How does a nanobody cover a largely greasy protein surface while accommodating the polar groups scattered through it? The target is a ketosteroid isomerase-related protein, and its mostly helical site mixes leucines, alanines and aromatic rings with arginine, lysine and glutamine.

Target sequence: MRDDVGMHPNEELIHRFYAALNDQDAETMGACYSDAATFTDPAFGRLTAAEVRGMWSMLLGRARDLRADVSGVRADDDTGAAHWDAHYLFGAHRVHNSIDASFRFRDGLIVEHEDVFDWPRWAGQALGLAGRLLGRTSYLHEKARSTARQQLDAYLASH

Starting nanobody: QVQLQESGGGLVQPGGSLRLSCAASGSLSDGDILGWYRQDPGKGRELVALIVGDGSALYAGSVKGRFTISRDNAKNTVYLEMSSLKPEDTAVYYCNALRFEDFLDLKEFWGQGTQVTVSS

Computed backbone of the complex, before any changes:
Amino acid sequence: MRDDVGMHPNEELIHRFYAALNDQDAETMGACYSDAATFTDPAFGRLTAAEVRGMWSMLLGRARDLRADVSGVRADDDTGAAHWDAHYLFGAHRVHNSIDASFRFRDGLIVEHEDVFDWPRWAGQALGLAGRLLGRTSYLHEKARSTARQQLDAYLASH
Amino acid sequence: QVQLQESGGGLVQPGGSLRLSCAASGSLSDGDILGWYRQDPGKGRELVALIVGDGSALYAGSVKGRFTISRDNAKNTVYLEMSSLKPEDTAVYYCNALRFEDFLDLKEFWGQGTQVTVSS
């Protein structure tokens, strides 16, 4: 018998979510969300459940060399948190994004999910020298967000 | 696809002025981020100036107040007006265009460079 304490079901849900991400299994990731869920991050802003499911399907279908290293998973009946390090290629640029995730749960499903990361740091890695110099500007952030939103909308319309 | 060609470089004395031009063979759009970079022998390429779609510009501290970037969409051209030139401004100057195309994918287009030499 192992010495570890039993894991809360919502902690198991978070682990399943990131395991699915590493397996490029967007369907399993999508099943972790309630139909009433919302998601928020710096790149896409606020998304509905249908939109966040589409976002993961789109991102994983385009991912190159993606690996997520998750740590600090904790949860109770109502809330959860994790830290994860995303590693991938974005165009010709290697990206390491350090992300803090927070969750709220209902009936064993995610009803709120927020990812927080340092946008200027991400832009400096992903967008080269211009990202390092413009990454703190609202212009570059708003341009990137509108582009991401337009592509998600097109993806959802065709899938 | 955008092809960029710089012109207007040359030899100038300290305190002098030059105008660099960068002509694009394809259409430039208001969404493109246009800029000038420079490179000393044996060093990396550094930003000189950027201009974004709303006309806002960003300058390196070493050139602020002396250089002006501008764009002329009708001519598919970006300019760098350089004044009060110093020997430290000697470098190969490169034109650059940055374009969002696919999902958060920023494509880079570079010219071949034009030499600016400031010599006393």
């Amino acid at each position: 018998m192992r010495d570890d304490v039993g894991m809360h079901p919502n902690e198991e849900l978070i682990h399943r979510f990131y395991a699915a991400l590493n397996d490029q299994d967007a369907e399993t990731m999508g099943a972790c969300y309630s139909d009433a869920a919302t998601f928020t991050d710096p790149a896409f802003g606020r998304l509905t459940a249908a939109e966040v499911r589409g976002m993961w399907s789109m991102l994983l279908g385009r991912a190159r060399d993606l690996r997520a290293d998750v740590s600090g998973v904790r949860a109770d009946d109502d809330t959860g948190a994790a830290h994860w390090d995303a590693h991938y290629l974005f165009g010709a640029h290697r990206v390491h994004n350090s992300i803090d995730a927070s969750f709220r749960f209902r009936d064993g499903l995610i009803v709120e999910h927020e990812d927080v990361f340092d946008w200027p740091r991400w832009a400096g890695q992903a967008l080269g020298l211009a990202g390092r110099l413009l990454g703190r500007t609202s212009y570059l952030h708003e341009k990137a967000r509108s582009t991401a939103r337009q592509q998600l909308d097109a993806y959802l319309a065709s899938h | 696809q955008v092809q960029l060609q710089e012109s207007g470089g040359g030899l100038v004395q300290p305190g002098g002025s030059l105008r660099l031009s960068c002509a694009a063979s394809g259409s430039l759009s208001d969404g493109d981020i246009l800029g000038w970079y420079r490179q000393d022998p044996g060093k990396g390429r550094e930003l000189v100036a950027l201009i974004v779609g709303d006309g806002s510009a960003l300058y390196a501290g070493s050139v602020k107040g002396r250089f002006t970037i501008s764009r002329d969409n009708a001519k598919n051209t970006v300019y760098l007006e350089m004044s009060s030139l110093k020997p430290e401004d000697t470098a190969v100057y490169y034109c650059n265009a940055l374009r969002f195309e696919d999902f958060l994918d920023l494509k880079e287009f570079w010219g071949q460079g034009t030499q600016v030499t400031v010599s006393s």

All structures and binding outcomes here are computational estimates, and none has been measured. Numbering runs sequentially along each chain, without an antibody scheme. Each variant is built on the reference, meaning the best design so far, and compared with it.

At the start, the binder's CDR3 loop supplies Phe100 against target Leu140, Lys143, Ala144 and Thr147, Phe103 against target Phe44, Met58, Leu59, Ala148 and Gln151, and Leu104 against target Phe90, Trp122, Ala144 and Ala148.

If we introduce L58I, F100S, D102E and L104R, we see looser predicted binding. No reliable pose emerges. Losing the Phe100 ring and putting a charge into Leu104's nonpolar surroundings are plausible costs, but the four changes cannot be separated.

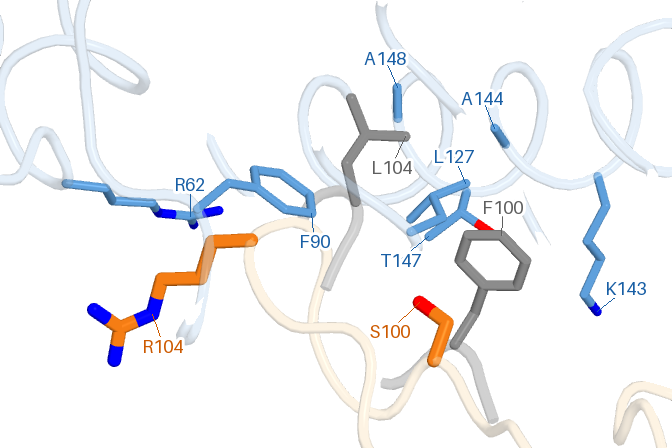
L104R and F100S laid onto the earlier pose near target Phe90, Lys143 and Ala144, with old side chains gray, new ones orange and target residues blue. Here and below, any dashes link polar atoms that lie close in one sampled model; the text counts only contacts that most of the models share.

Against the reference, F103P is predicted to leave the nanobody a poorer binder. Phe103 offers a broad ring and a backbone hydrogen bond to target Gln151. Proline has less surface and restricts the backbone, which may not suit the loop in this sequence; its contacts are uncertain.

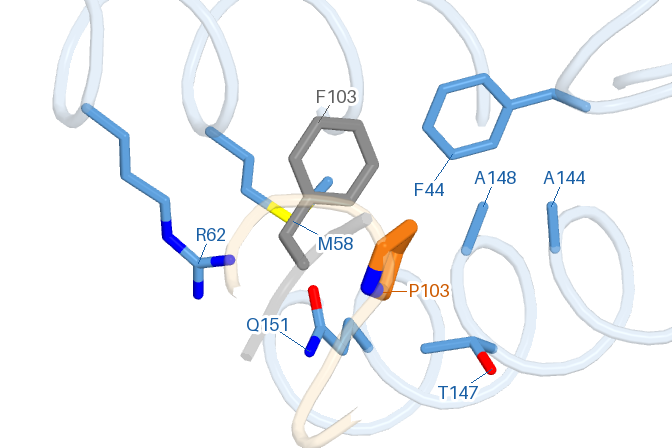
F103P laid onto the earlier pose near target Phe44, Met58 and Gln151.

In the variant with L58G, F100P, F103R and L106M, computed recognition of the target is poorer than in the reference. Four hydrophobic contacts change at once, including those of the binder's leucines with target Leu133 and Leu127. The complex is too uncertain to show which matters.

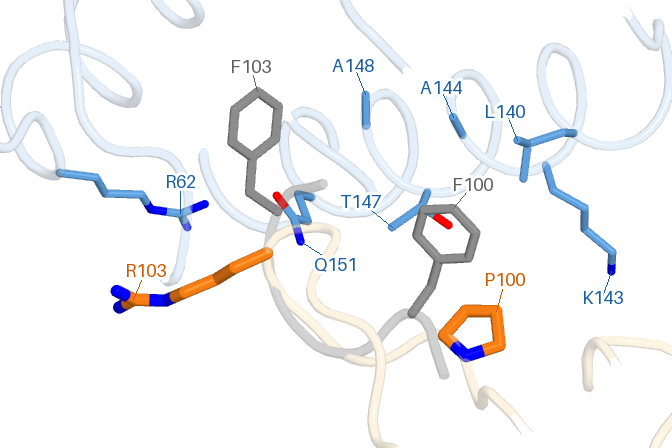
F103R and F100P near target Arg62, Leu140 and Gln151.

With F100I alone, we see looser modelled binding and no dependable placement. Isoleucine remains hydrophobic, but in this loop it may not reach across the target helix from Leu140 to Thr147 as the ring does.

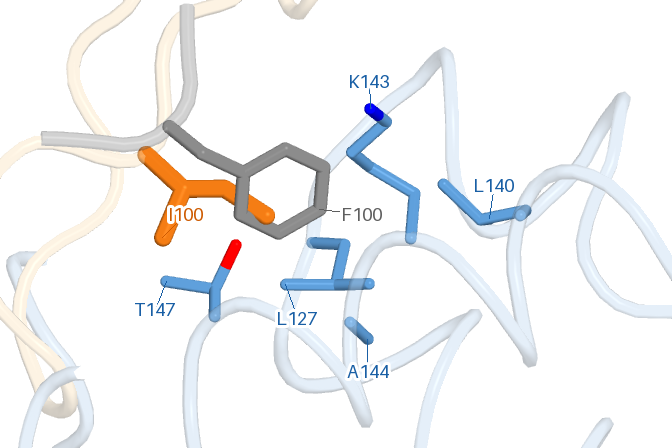
F100I beside target Leu140, Lys143 and Thr147.

Relative to the reference, F100P is predicted to make a far poorer binder. The new contacts cannot be assigned. Proline removes the same ring and also the backbone NH, so distortion of the loop may add to the lost packing.

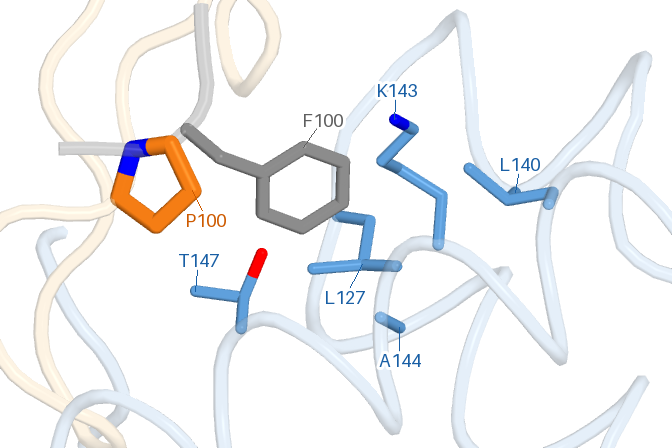
F100P beside target Leu127, Leu140 and Ala144.

In the G53I variant, predicted recognition is about equal to that of the reference. Gly53 in the binder's CDR2 only grazes target Tyr139, and isoleucine finds no lasting partner. Binder Phe103 gains contact with target Phe90, and binder Leu104 a backbone hydrogen bond to target Gln151, without evident benefit. Glycine stays.

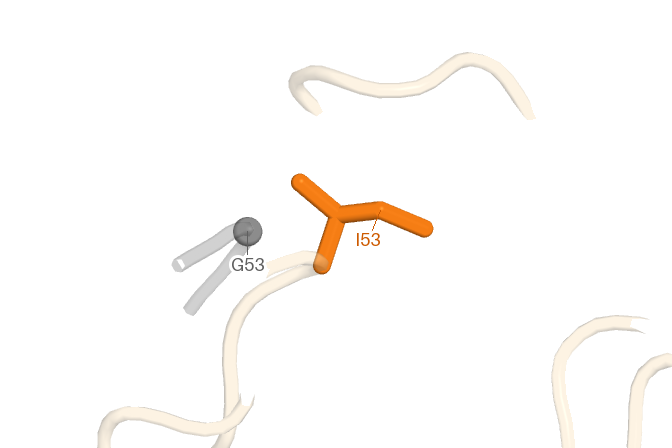
G53I, with the old binder laid onto the new pose and no target residue close enough to draw.

If we introduce D105V, computed binding holds about steady. Binder Asp105 skims target Phe90 and Gly91, and valine only Phe90, so the added hydrophobic surface probably goes unused. Binder Phe103 again picks up target Phe90, but the change is not kept.

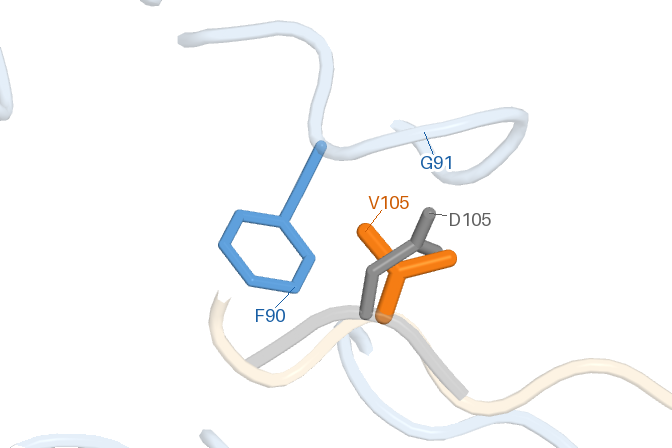
D105V near target Phe90 and Gly91.

Against the reference, D30N, F100L, D105N and E108Q are predicted to give a poorer binder. Three acids with only glancing target contacts become amides, while the well-packed Phe100 becomes leucine. Either the lost charge or the lost ring could matter, and there is no trustworthy pose to consult.

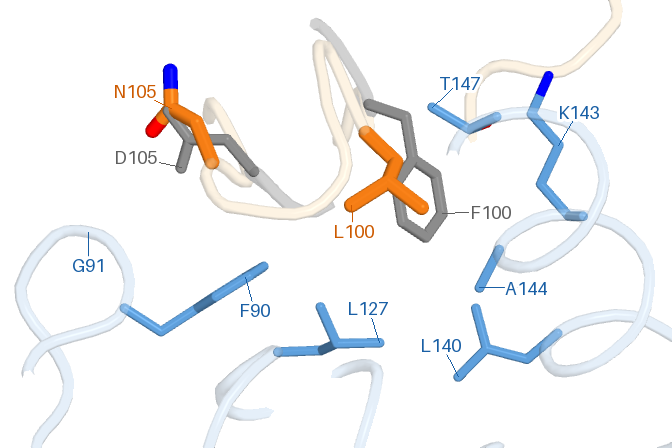
F100L and D105N near target Phe90, Leu140 and Lys143.

In the variant with D102N and F103L, modelled recognition is poorer. Both original binder residues make backbone hydrogen bonds to target Gln151. Leucine may fill the space by target Phe44 and Leu59 less well than the ring, although the new geometry is unresolved.

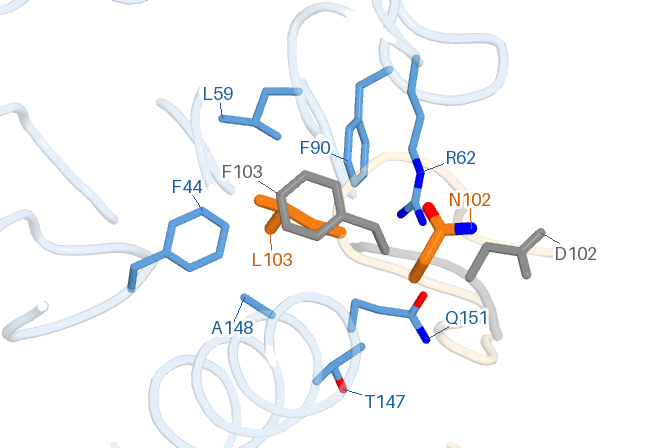
F103L and D102N near target Phe44, Leu59 and Gln151.

If we introduce G31T, L50K, F103W and L106Y, we can expect looser binding. Lysine puts a charge where binder Leu50 meets target Leu134, and the other three side chains grow. Charge burial and crowding are both possible, but the binder cannot be placed with confidence.

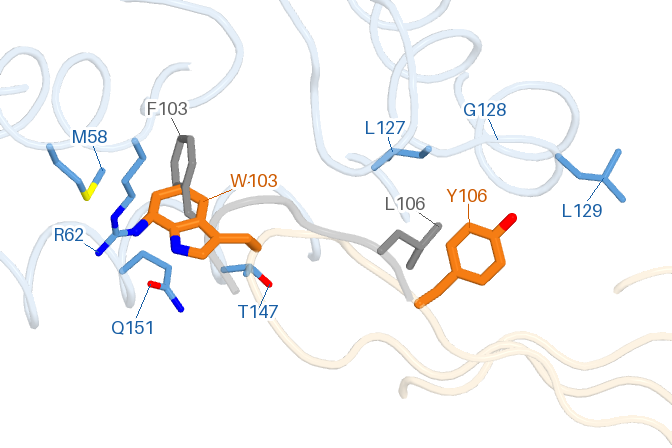
F103W and L106Y near target Met58, Arg62 and Leu127.

Compared with the reference, L58R is predicted to make a better binder. Leu58 in the binder's CDR2 rests against target Leu133, whereas arginine holds no consistent contact. Elsewhere, binder Leu104 gains a backbone hydrogen bond to target Gln151. That bond also appears with the neutral G53I, so the contacts do not really explain the gain. This variant becomes the reference.

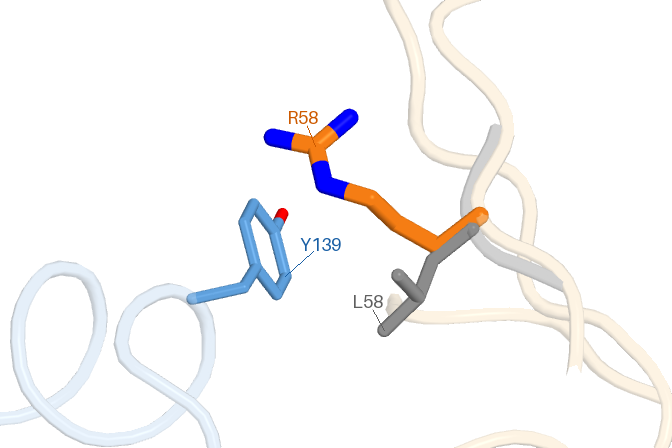
L58R near target Tyr139, with the old binder laid onto the new pose.

In the variant with L98Y and F103L, predicted recognition is far poorer. Binder Leu98 sits against target Ala130, where tyrosine may be too bulky. The Phe103 ring, which in this reference also reaches target Arg62 and Phe90, is lost as well. No credible pose is available to apportion the cost.

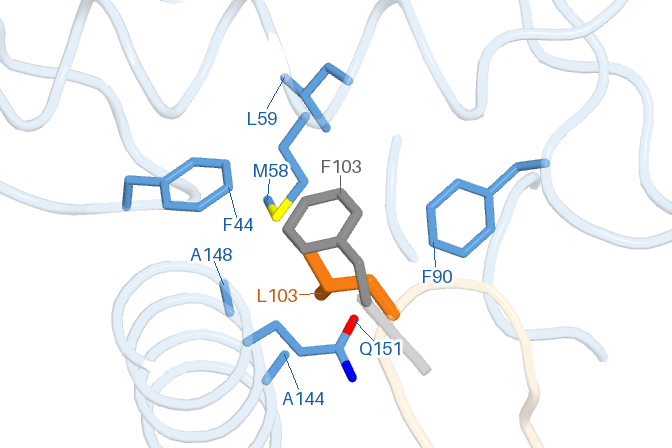
F103L among target Phe44, Met58, Leu59 and Phe90.

With D54N, we see roughly steady computed binding. Neither the acid nor the amide at this CDR2 position keeps hold of the target, which fits a neutral result. Binder Ile33 gains contact with target Lys143, and the reference stays as it is.

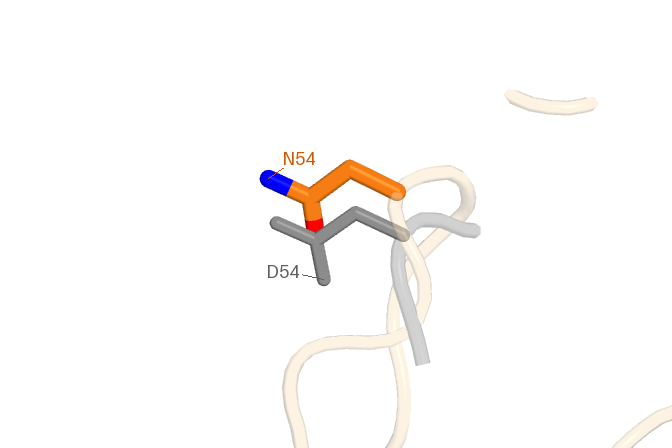
D54N, with no target residue near enough to draw.

Against the reference, D105G is predicted to leave a poorer binder. Only a faint contact with target Phe90 is lost directly. However, binder Phe103 loses target Met58 and Arg62 and its backbone bond to Gln151, while binder Leu104 takes up Arg62. Since valine is tolerated here, glycine's flexibility is a likelier cause than the missing charge.

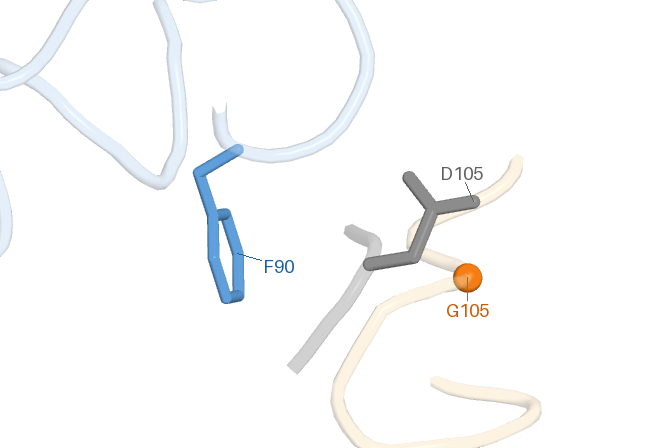
D105G beside target Phe90.

In the variant with R58W and F103Y, modelled recognition falls below that of the reference. Binder Arg58 has no stable contact to lose, and tyrosine brings a hydroxyl into mostly nonpolar surroundings. With the arrangement uncertain, either change could be responsible.

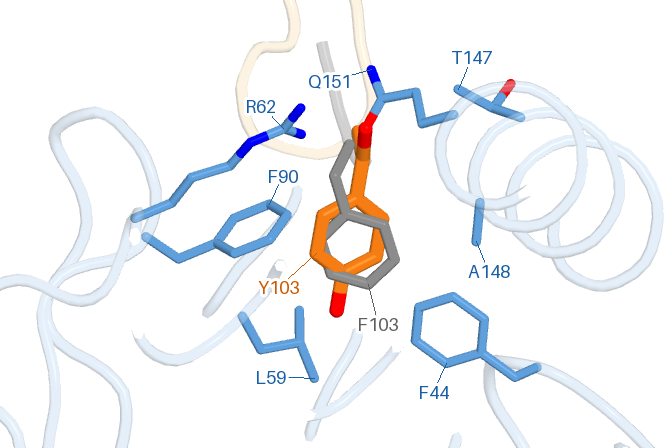
F103Y near target Phe44, Leu59 and Arg62.

If we introduce R58L and E108R, we see far looser predicted binding and no settled pose. The first undoes a favorable change. The second removes binder Glu108, which in this reference lies against target Ala130 and hydrogen-bonds to the backbone of Leu129 and Ala130. A carboxylate can accept bonds from backbone NH groups and arginine's side chain cannot, which may deepen the loss.

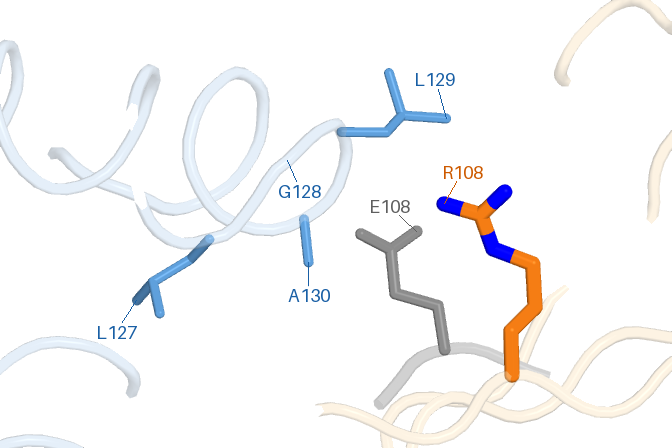
E108R near target Gly128, Leu129 and Ala130.

Against the reference, F100I and F103P together are predicted to make a far better binder. The pose shifts. Of the old rings' target partners, Ile100 keeps Leu127 and Thr147, while Pro103 keeps Phe44 and Ala148 and lies against Gln151. Binder Ile33, Leu47 and Leu50 gain target Leu134, Leu129 and Ala130, respectively. Binder Leu98 loses target Ala130, and binder Leu104 loses target Phe90 and Ala144.

Each change alone is unfavorable in the starting design. Shrinking both rings may allow a seating that neither change reaches singly, though Arg58 is now present too and may contribute. Both changes are carried forward.

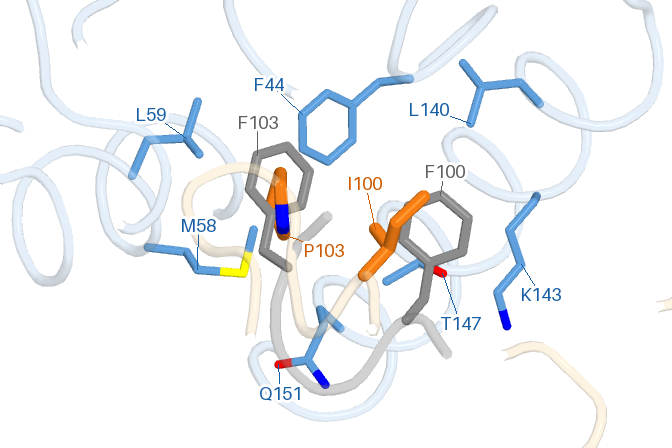
F103P and F100I near target Phe44, Thr147 and Gln151.

In the variant with V52L, D54N, E101L and D102T, computed recognition is improved over the reference. In CDR2, Leu52 adds target Thr137 to Leu134 and Tyr139, and Asn54 settles against Tyr139 with a backbone hydrogen bond. In CDR3, Leu101 turns a marginal contact into packing with target Gln151 and a main-chain bond to Ala148. Thr102 trades a salt bridge with target Arg62 for contact with Phe44, Leu59 and Gln151.

Binder Asp30 gains a salt bridge to target Lys143 and a backbone bond to Tyr139. Binder Gly53 loses its own bond to that tyrosine, and framework Tyr37 and Leu47 release target Leu129 and Leu133, respectively. Replacing acids may suit this greasy surface, but no single change can be credited. All four are kept.

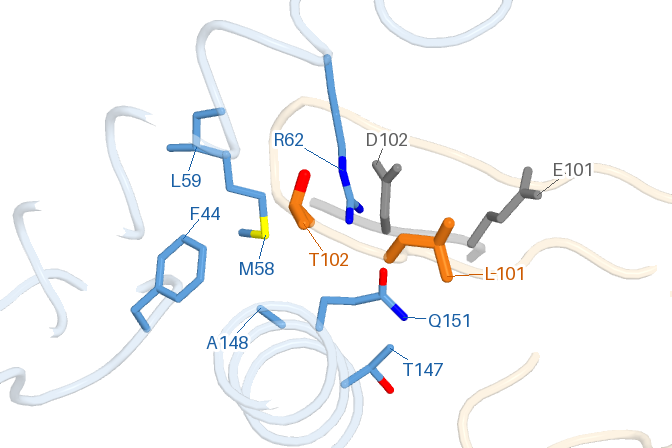
D102T and E101L near target Phe44, Leu59, Ala148 and Gln151.

This is the best design overall, predicted to bind far better than the start, with a confidently modelled interface. It carries V52L, D54N, L58R, F100I, E101L, D102T and F103P.

Final sequence: QVQLQESGGGLVQPGGSLRLSCAASGSLSDGDILGWYRQDPGKGRELVALILGNGSARYAGSVKGRFTISRDNAKNTVYLEMSSLKPEDTAVYYCNALRILTPLDLKEFWGQGTQVTVSS

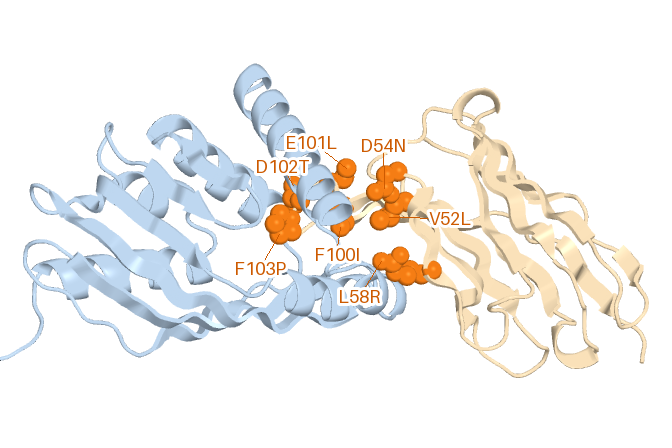
The whole final complex, with the target pale blue, the binder pale orange and side chains that differ from the start as orange spheres.

The predictions favor a binder that covers two hydrophobic areas. On one, aliphatic Ile33, Leu47, Leu50 and Leu52 spread over the target stretch from Leu129 to Leu140. On the other, CDR3 presents compact, mostly nonpolar side chains: Ile100 to target Trp122, Leu127 and Ala144, Thr102 and Pro103 around target Phe44, Leu104 to target Leu59, Ala63 and Tyr88, and Leu106 to target Phe90.

Polar contacts complete the modelled interface. Binder Asp30 and Asp105 pair with target Lys143 and Arg62. Hydrogen bonds involving backbone link binder Asn54, Arg58, Leu101 and Pro103 to target Tyr139, Leu133, Ala148 and Tyr88, respectively.

In the backgrounds tried, the predictions disfavor proline at binder position 100 and glycine at 105. Combined changes also argue, less directly, against positive charge at 50, 104 or 108 and bulkier rings at 98 or 103. Positions 100 and 103 are best treated as a pair: the predictions favor isoleucine and proline together, alongside Arg58, and disfavor either alone in the starting design.